The target is a chemoreceptor zinc-binding domain-containing protein from Rhodobacterales, possibly a single domain of it: MMTVTETGKGNAQIRDAICAHADWKRRLSECIDKGALEKTADEISRNDQCAFGQWLASLSTDPDDPSMEKFEMIKGLHARFHREAGKIAVNVEGGDRSAARELYESPGFRRLTNSLILNLNDWREDFRDILNR

The starting design is a 66-residue minibinder: MKKYSLKEIEDLQELIDDFADFVVDVQAELAKKGLGIKERIFHLASKAALNIMYAFLKEVEEEYNQ

The predicted pose of the binder on its target:
Amino acid sequence: MMTVTETGKGNAQIRDAICAHADWKRRLSECIDKGALEKTADEISRNDQCAFGQWLASLSTDPDDPSMEKFEMIKGLHARFHREAGKIAVNVEGGDRSAARELYESPGFRRLTNSLILNLNDWREDFRDILNR
Amino acid sequence: MKKYSLKEIEDLQELIDDFADFVVDVQAELAKKGLGIKERIFHLASKAALNIMYAFLKEVEEEYNQ
């Protein structure tokens, strides 16, 4: 298991997560419009069913590592993103596109998704500083 | 007398949330294109701007609710 700071590819992994989650958000909006999901709402709600969640789970933890605080924050935001996305997906499965759209457009969900991306970028700079000094 | 009406505060909330949406969209596009230094300066500048904007919003909301 690799530690948070041991990969020479940490910057690229986080970049890929930024791109993937931005794309995922767009695809969720399309699913609402179509009234159909790509995965079940249960699968969408689980943070261990995407590549980034699996990468996070593969990292070893070291409470003395100064980057651990951002790692824990990202884990929390990512898990919450999946839980809230799952709630939106439940409404799509139930045929209530209007309720799904309302949740998707809500300030709470917008700020959550924006916070995830902004903190991924912030965490990415830590890897950039470590690797590219 | 309150400095701002509830509608003005709601309009401010939407403006800041719209700007945050825009910032995140640009960050994702820059990351997708691999434009390294542009990504870095945009992230640093936009993070500072959003911190200021949300801090102001919080202050205004707290004052309204006193």

The site is a helical surface with the target's R110 and R111 at one end, I117 and L118 in the middle, and the mixed charges of D122, R124, E125 and R128 at the other. Its I18, C19 and A22 lie alongside. The binder faces it with two helices joined by a loop. All structures and outcomes here are computed, so they are plausible predictions that no measurement has confirmed. Each trial alters the best design so far, called the template.

Given A28V/P32 in place of the original pair, that is A28V/K32P, the variant is expected to surpass the starting design in binding the target. In the binder's first helix, A28 only grazes the target's I18, C19 and A22, and K32 hardly reaches C19. Now V28 rests on A22 and P32 on C19, while binder A31 meets target I18 and hydrogen-bonds through its backbone to R124. Closer nonpolar packing probably outweighs the loss of binder E39's salt bridge to R124, though neither swap can be credited alone. Both enter the template.

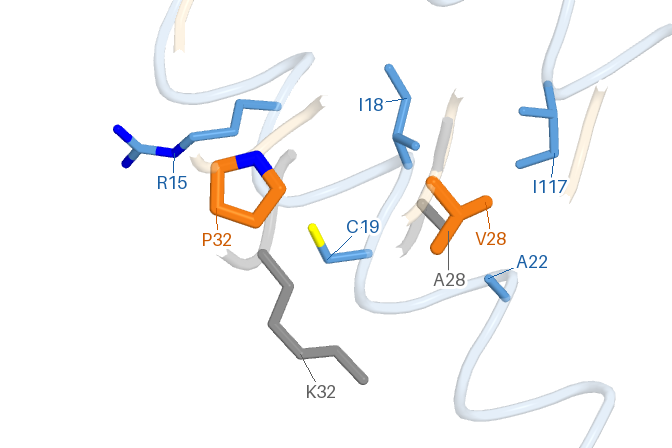
A28V/K32P is shown near target R15, I18, C19, A22 and I117, with old side chains gray, new ones orange and target residues blue. Only one of the repeated predictions is pictured each time, with dashes for its possible hydrogen bonds; the text follows the consensus of the predictions, so the two can differ.

Under H43Y, the interface is predicted to become neither stronger nor weaker. Tyrosine keeps this second-helix position against target N121 and D122, and adds packing and a hydrogen bond to the backbone at L118. However, binder L50 leaves L118 and binder L35 stops packing against R124, perhaps cancelling the gain. H43 stays.

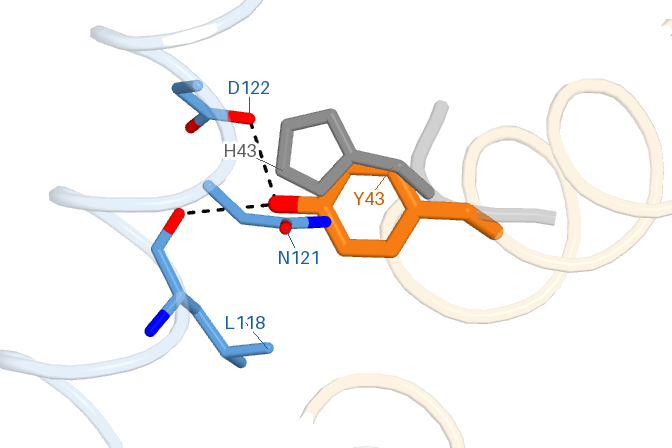
H43Y is shown with target L118, N121 and D122.

Should the binder carry D18E, its predicted affinity holds steady. The longer acid gives up a salt bridge to target R110, while neighboring binder D17 settles against that arginine, possibly compensating. The template is unchanged.

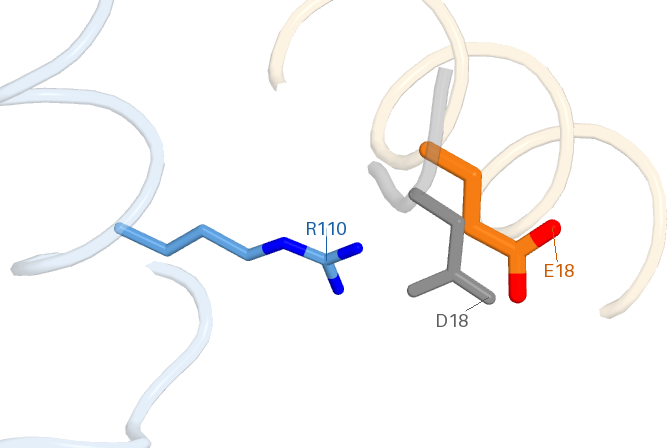
D18E is shown beside target R110.

Given K47M, the variant is expected to equal the template in binding. The second helix trades a salt bridge with target D122 for nonpolar contact with L118, and binder P32 slips off target C19. The exchange appears even, and K47 stays.

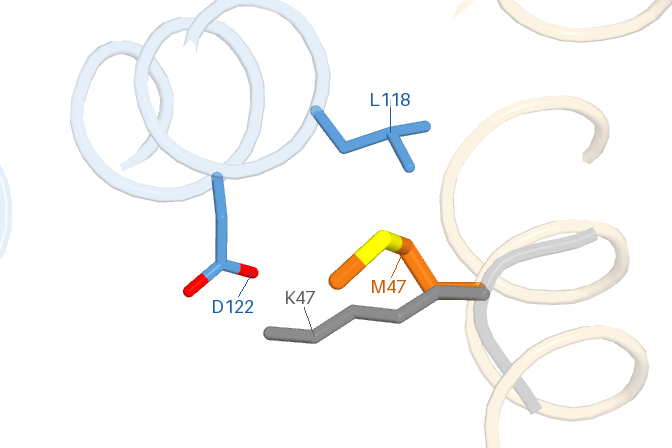
K47M is shown with target L118 and D122.

Under D21H, the modelled interface is about as strong as before. Histidine retains the hydrogen bond to target N114 but leans against R110 in place of a salt bridge, and binder E14 loses its own bridge there. New contacts from binder Q13 to target R111 and binder V23 to target L118 may make up the difference. The swap is set aside.

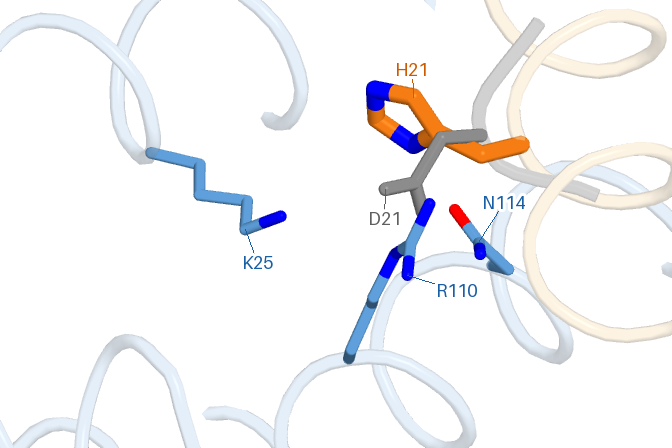
D21H is shown with target K25, R110 and N114.

Should the binder carry L35F, its computed affinity stays about level. In the loop, leucine lies against target R124 and R128, with its backbone hydrogen-bonded to R128. The ring extends the packing to target E125 but forfeits that bond, so extra bulk seems to buy nothing. L35 stays.

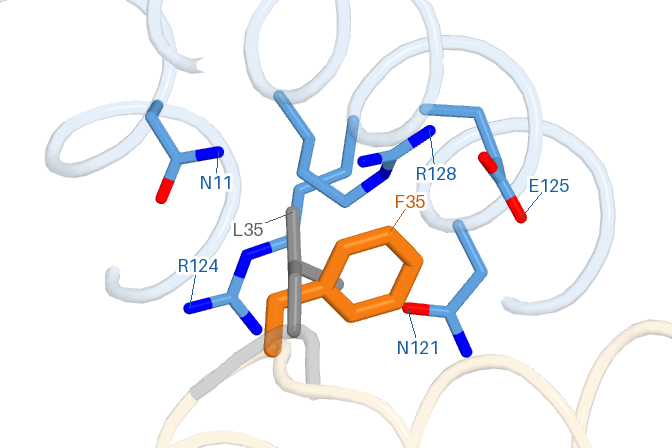
L35F is shown with target R124, E125 and R128.

Given A31G, the variant is expected to fall short of the template in binding. The backbone bond to target R124 survives, but the methyl group that touched target I18 is gone. That loss, along with glycine's poor fit to a helix, probably outweighs a new salt bridge from binder R40 to target D129. A31 is retained.

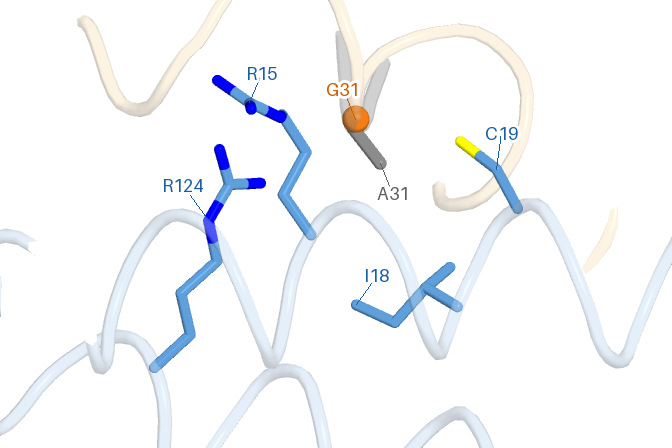
A31G is shown with target R15, I18, C19 and R124.

Under Q27L, the interface is predicted to become stronger. Leucine sits against target N121 just as glutamine does, but a nonpolar side chain may better suit a spot near I117 and L118. The second helix also changes partners: E39 gains a hydrogen bond to target N121 and a salt bridge to R128, despite nearing the like-charged E125, while binder H43 loses its packing on N121 and its bond to D122. L27 joins the template.

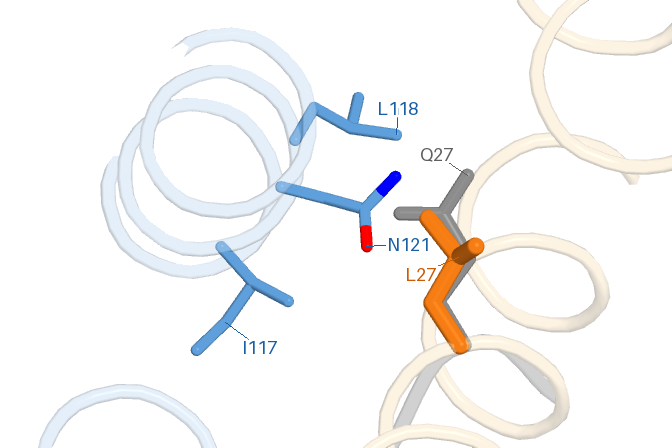
Q27L is shown with target I117, L118 and N121.

Should the binder carry L35N, its affinity is expected to hold steady. Asparagine stops packing against target R124 but adds a hydrogen bond to R128. Binder E39 loses its new partners, while binder D17 and V23 engage target R110 and L118, respectively. These shifts seem to balance, and L35 remains.

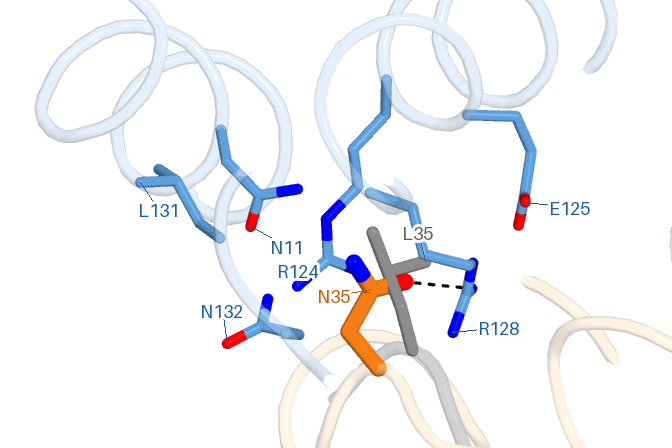
L35N is shown with target R124, E125 and R128.

Given K47N, the variant is predicted to match the template in binding. The shorter, neutral side chain loses the salt bridge to target D122 and finds no lasting partner. Together with the methionine result, this suggests that the bridge is dispensable. The template keeps K47.

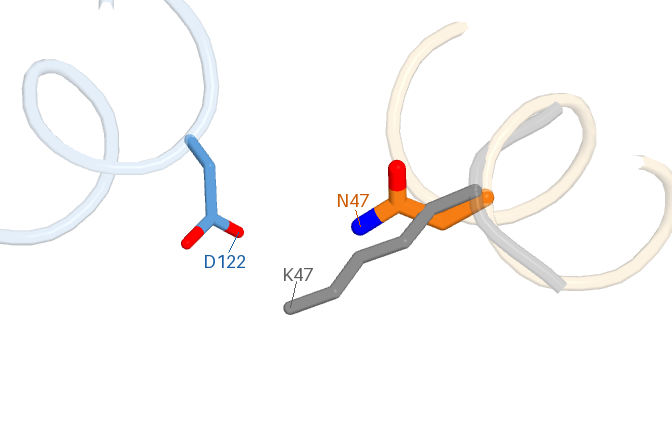
K47N is shown near target D122.

Under D18E, now made on the template containing L27, the modelled interface becomes stronger. Again the salt bridge to target R110 fades to a glancing contact, and this time binder V23 comes to rest on target L118. That contact also appears in neutral trials, so it does not fully explain the gain. The lesson is that a swap's value can depend on the surrounding sequence. E18 is carried forward.

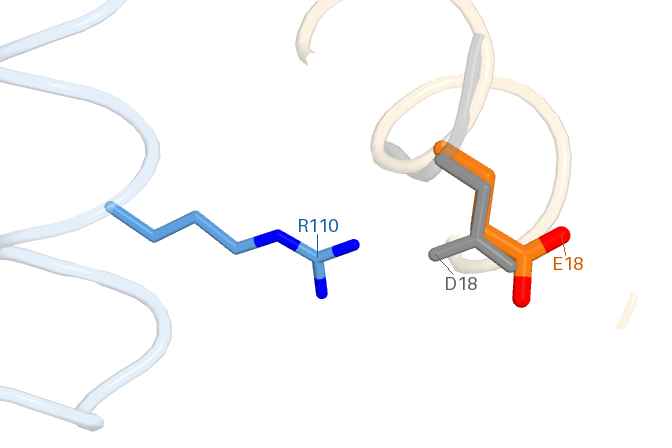
D18E is shown next to target R110.

Should the binder carry D17E, its predicted affinity falls. Aspartate nestles against target R110 and R111 and forms a salt bridge with R111, whereas glutamate keeps only the packing on R111. Binder Q13 also parts from that arginine. Since the charge is the same, side-chain length is the likely cause. D17 stays.

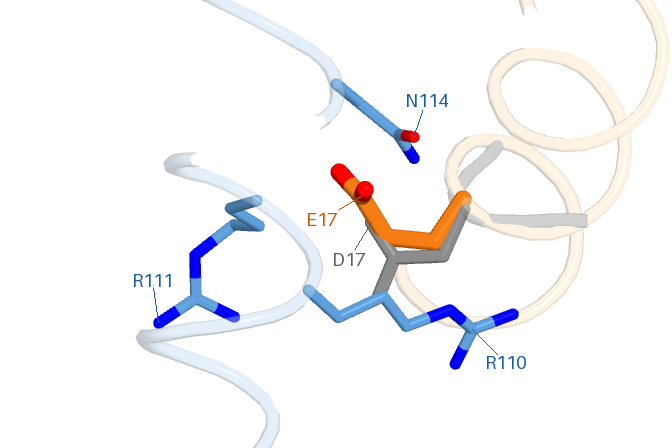
D17E is shown with target R110, R111 and N114.

Given L35A, the variant is expected to bind less well than the template. Alanine holds on to target R128 but no longer reaches R124, and binder E39 loses its bond to target N121. Asparagine sustained the same losses without penalty on an earlier template, perhaps because it offered an extra hydrogen bond that alanine cannot. The swap is dropped.

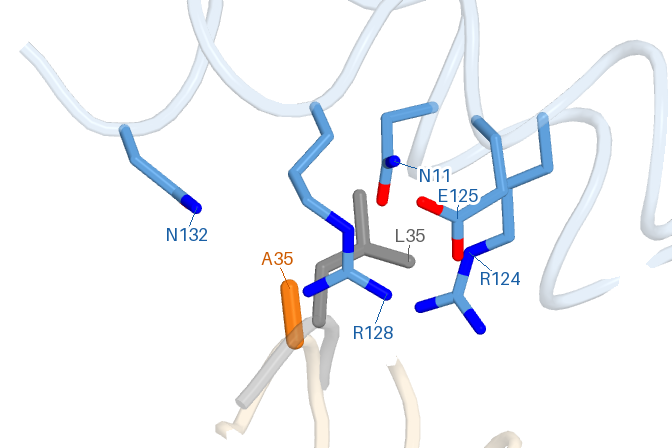
L35A is shown with target R124, E125 and R128.

Under A20V/D21S, the interface is predicted to weaken. Where A20 merely brushes target N114, valine presses on N114 and L118. Serine preserves the hydrogen bond to N114 but not the salt bridge to R110. Binder E14 loses its R110 bridge too, and binder D17 and V23 lose packing on target R111 and L118. Histidine was tolerated at position 21, so lost charge alone may not account for this, and the two swaps cannot be judged separately. Neither is kept.

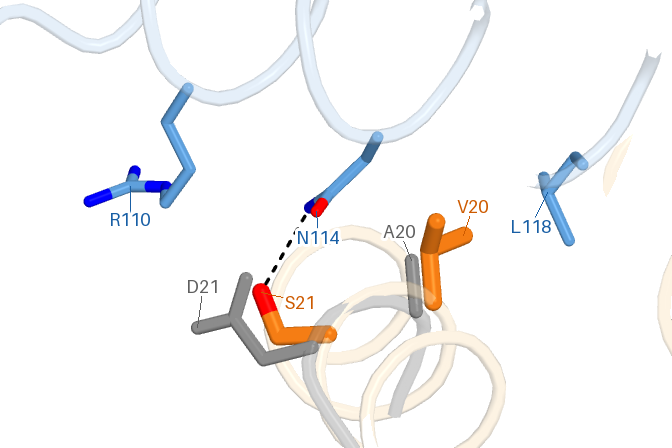
A20V/D21S is shown with target R110, N114 and L118.

Should the binder carry E39Y, its computed affinity drops. Tyrosine still hydrogen-bonds to target N121, adds packing there and removes the like-charge encounter with E125. It cannot form the salt bridge to target R128, which plausibly matters more here, although other variants lose that bridge without penalty. E39 stays.

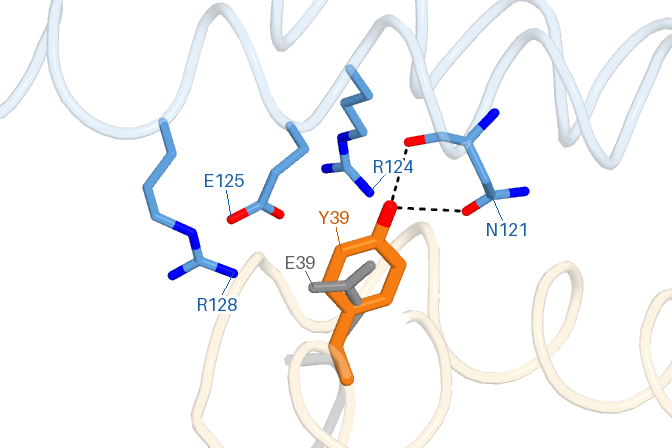
E39Y is shown with target N121, R124, E125 and R128.

Given V24P, the variant is expected to fall far short of the template in binding. Valine occupies the center of the site, against target N114, I117 and L118. Proline loses L118 and, lacking a backbone amide hydrogen, probably distorts the middle of the first helix. Consistent with this, nearby binder residues find new contacts while Q13, E14 and D17 lose interactions with target R110 and R111. Proline may be easier to accommodate at position 32 because the helix is nearly at its end. V24 is retained.

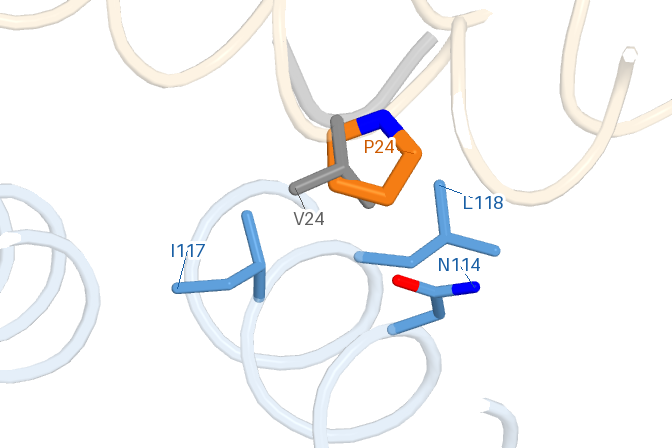
V24P is shown with target N114, I117 and L118.

Under Q13N, the predicted strength of the interface is essentially unchanged. The shorter amide only skims target R111, where glutamine lies against it, suggesting that this peripheral contact contributes little. Q13 stays.

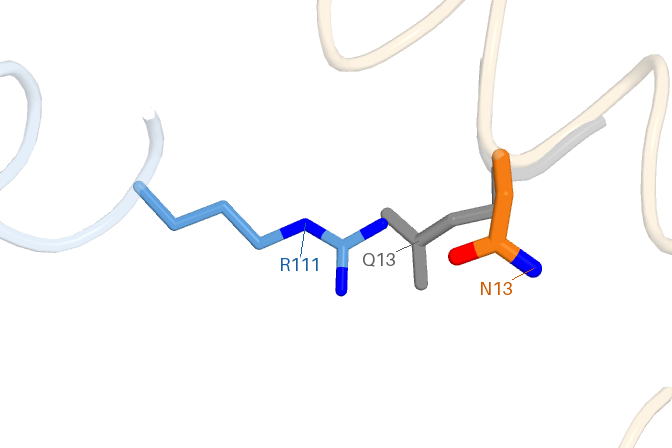
Q13N is shown beside target R111.

The best design carries D18E/Q27L/A28V/K32P, has a confidently modelled interface and is predicted to bind far better than the start: MKKYSLKEIEDLQELIDEFADFVVDVLVELAPKGLGIKERIFHLASKAALNIMYAFLKEVEEEYNQ

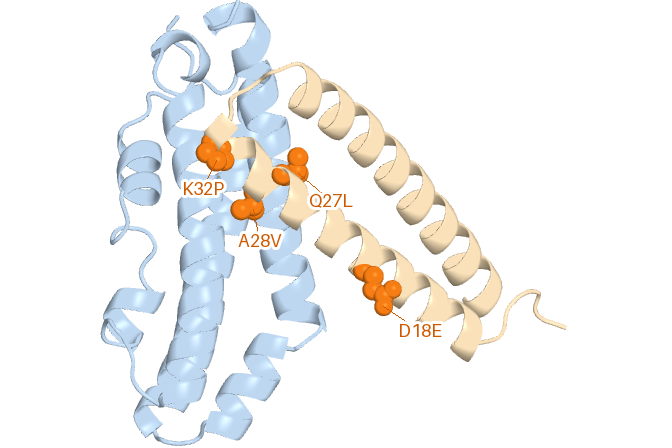
The final complex is shown with the target pale blue, the binder pale orange and the side chains that differ from the start as orange spheres.

For this target, the predictions favor a binder whose first helix presents a nonpolar face: V24 against target I117 and L118, L27 against N121, and the compact V28, A31 and P32 against A22, I18 and C19. Near target R110 and R111 they favor acids of particular lengths, aspartate at binder position 17 and, with L27 present, glutamate at 18. At the other end they favor leucine at 35, with phenylalanine or asparagine as alternatives, and glutamate at 39 facing target R128. Binder positions 13, 43 and 47 look more forgiving. They disfavor proline at 24, glycine at 31, alanine at 35, tyrosine at 39, a longer acid at 17 and the A20V/D21S pair.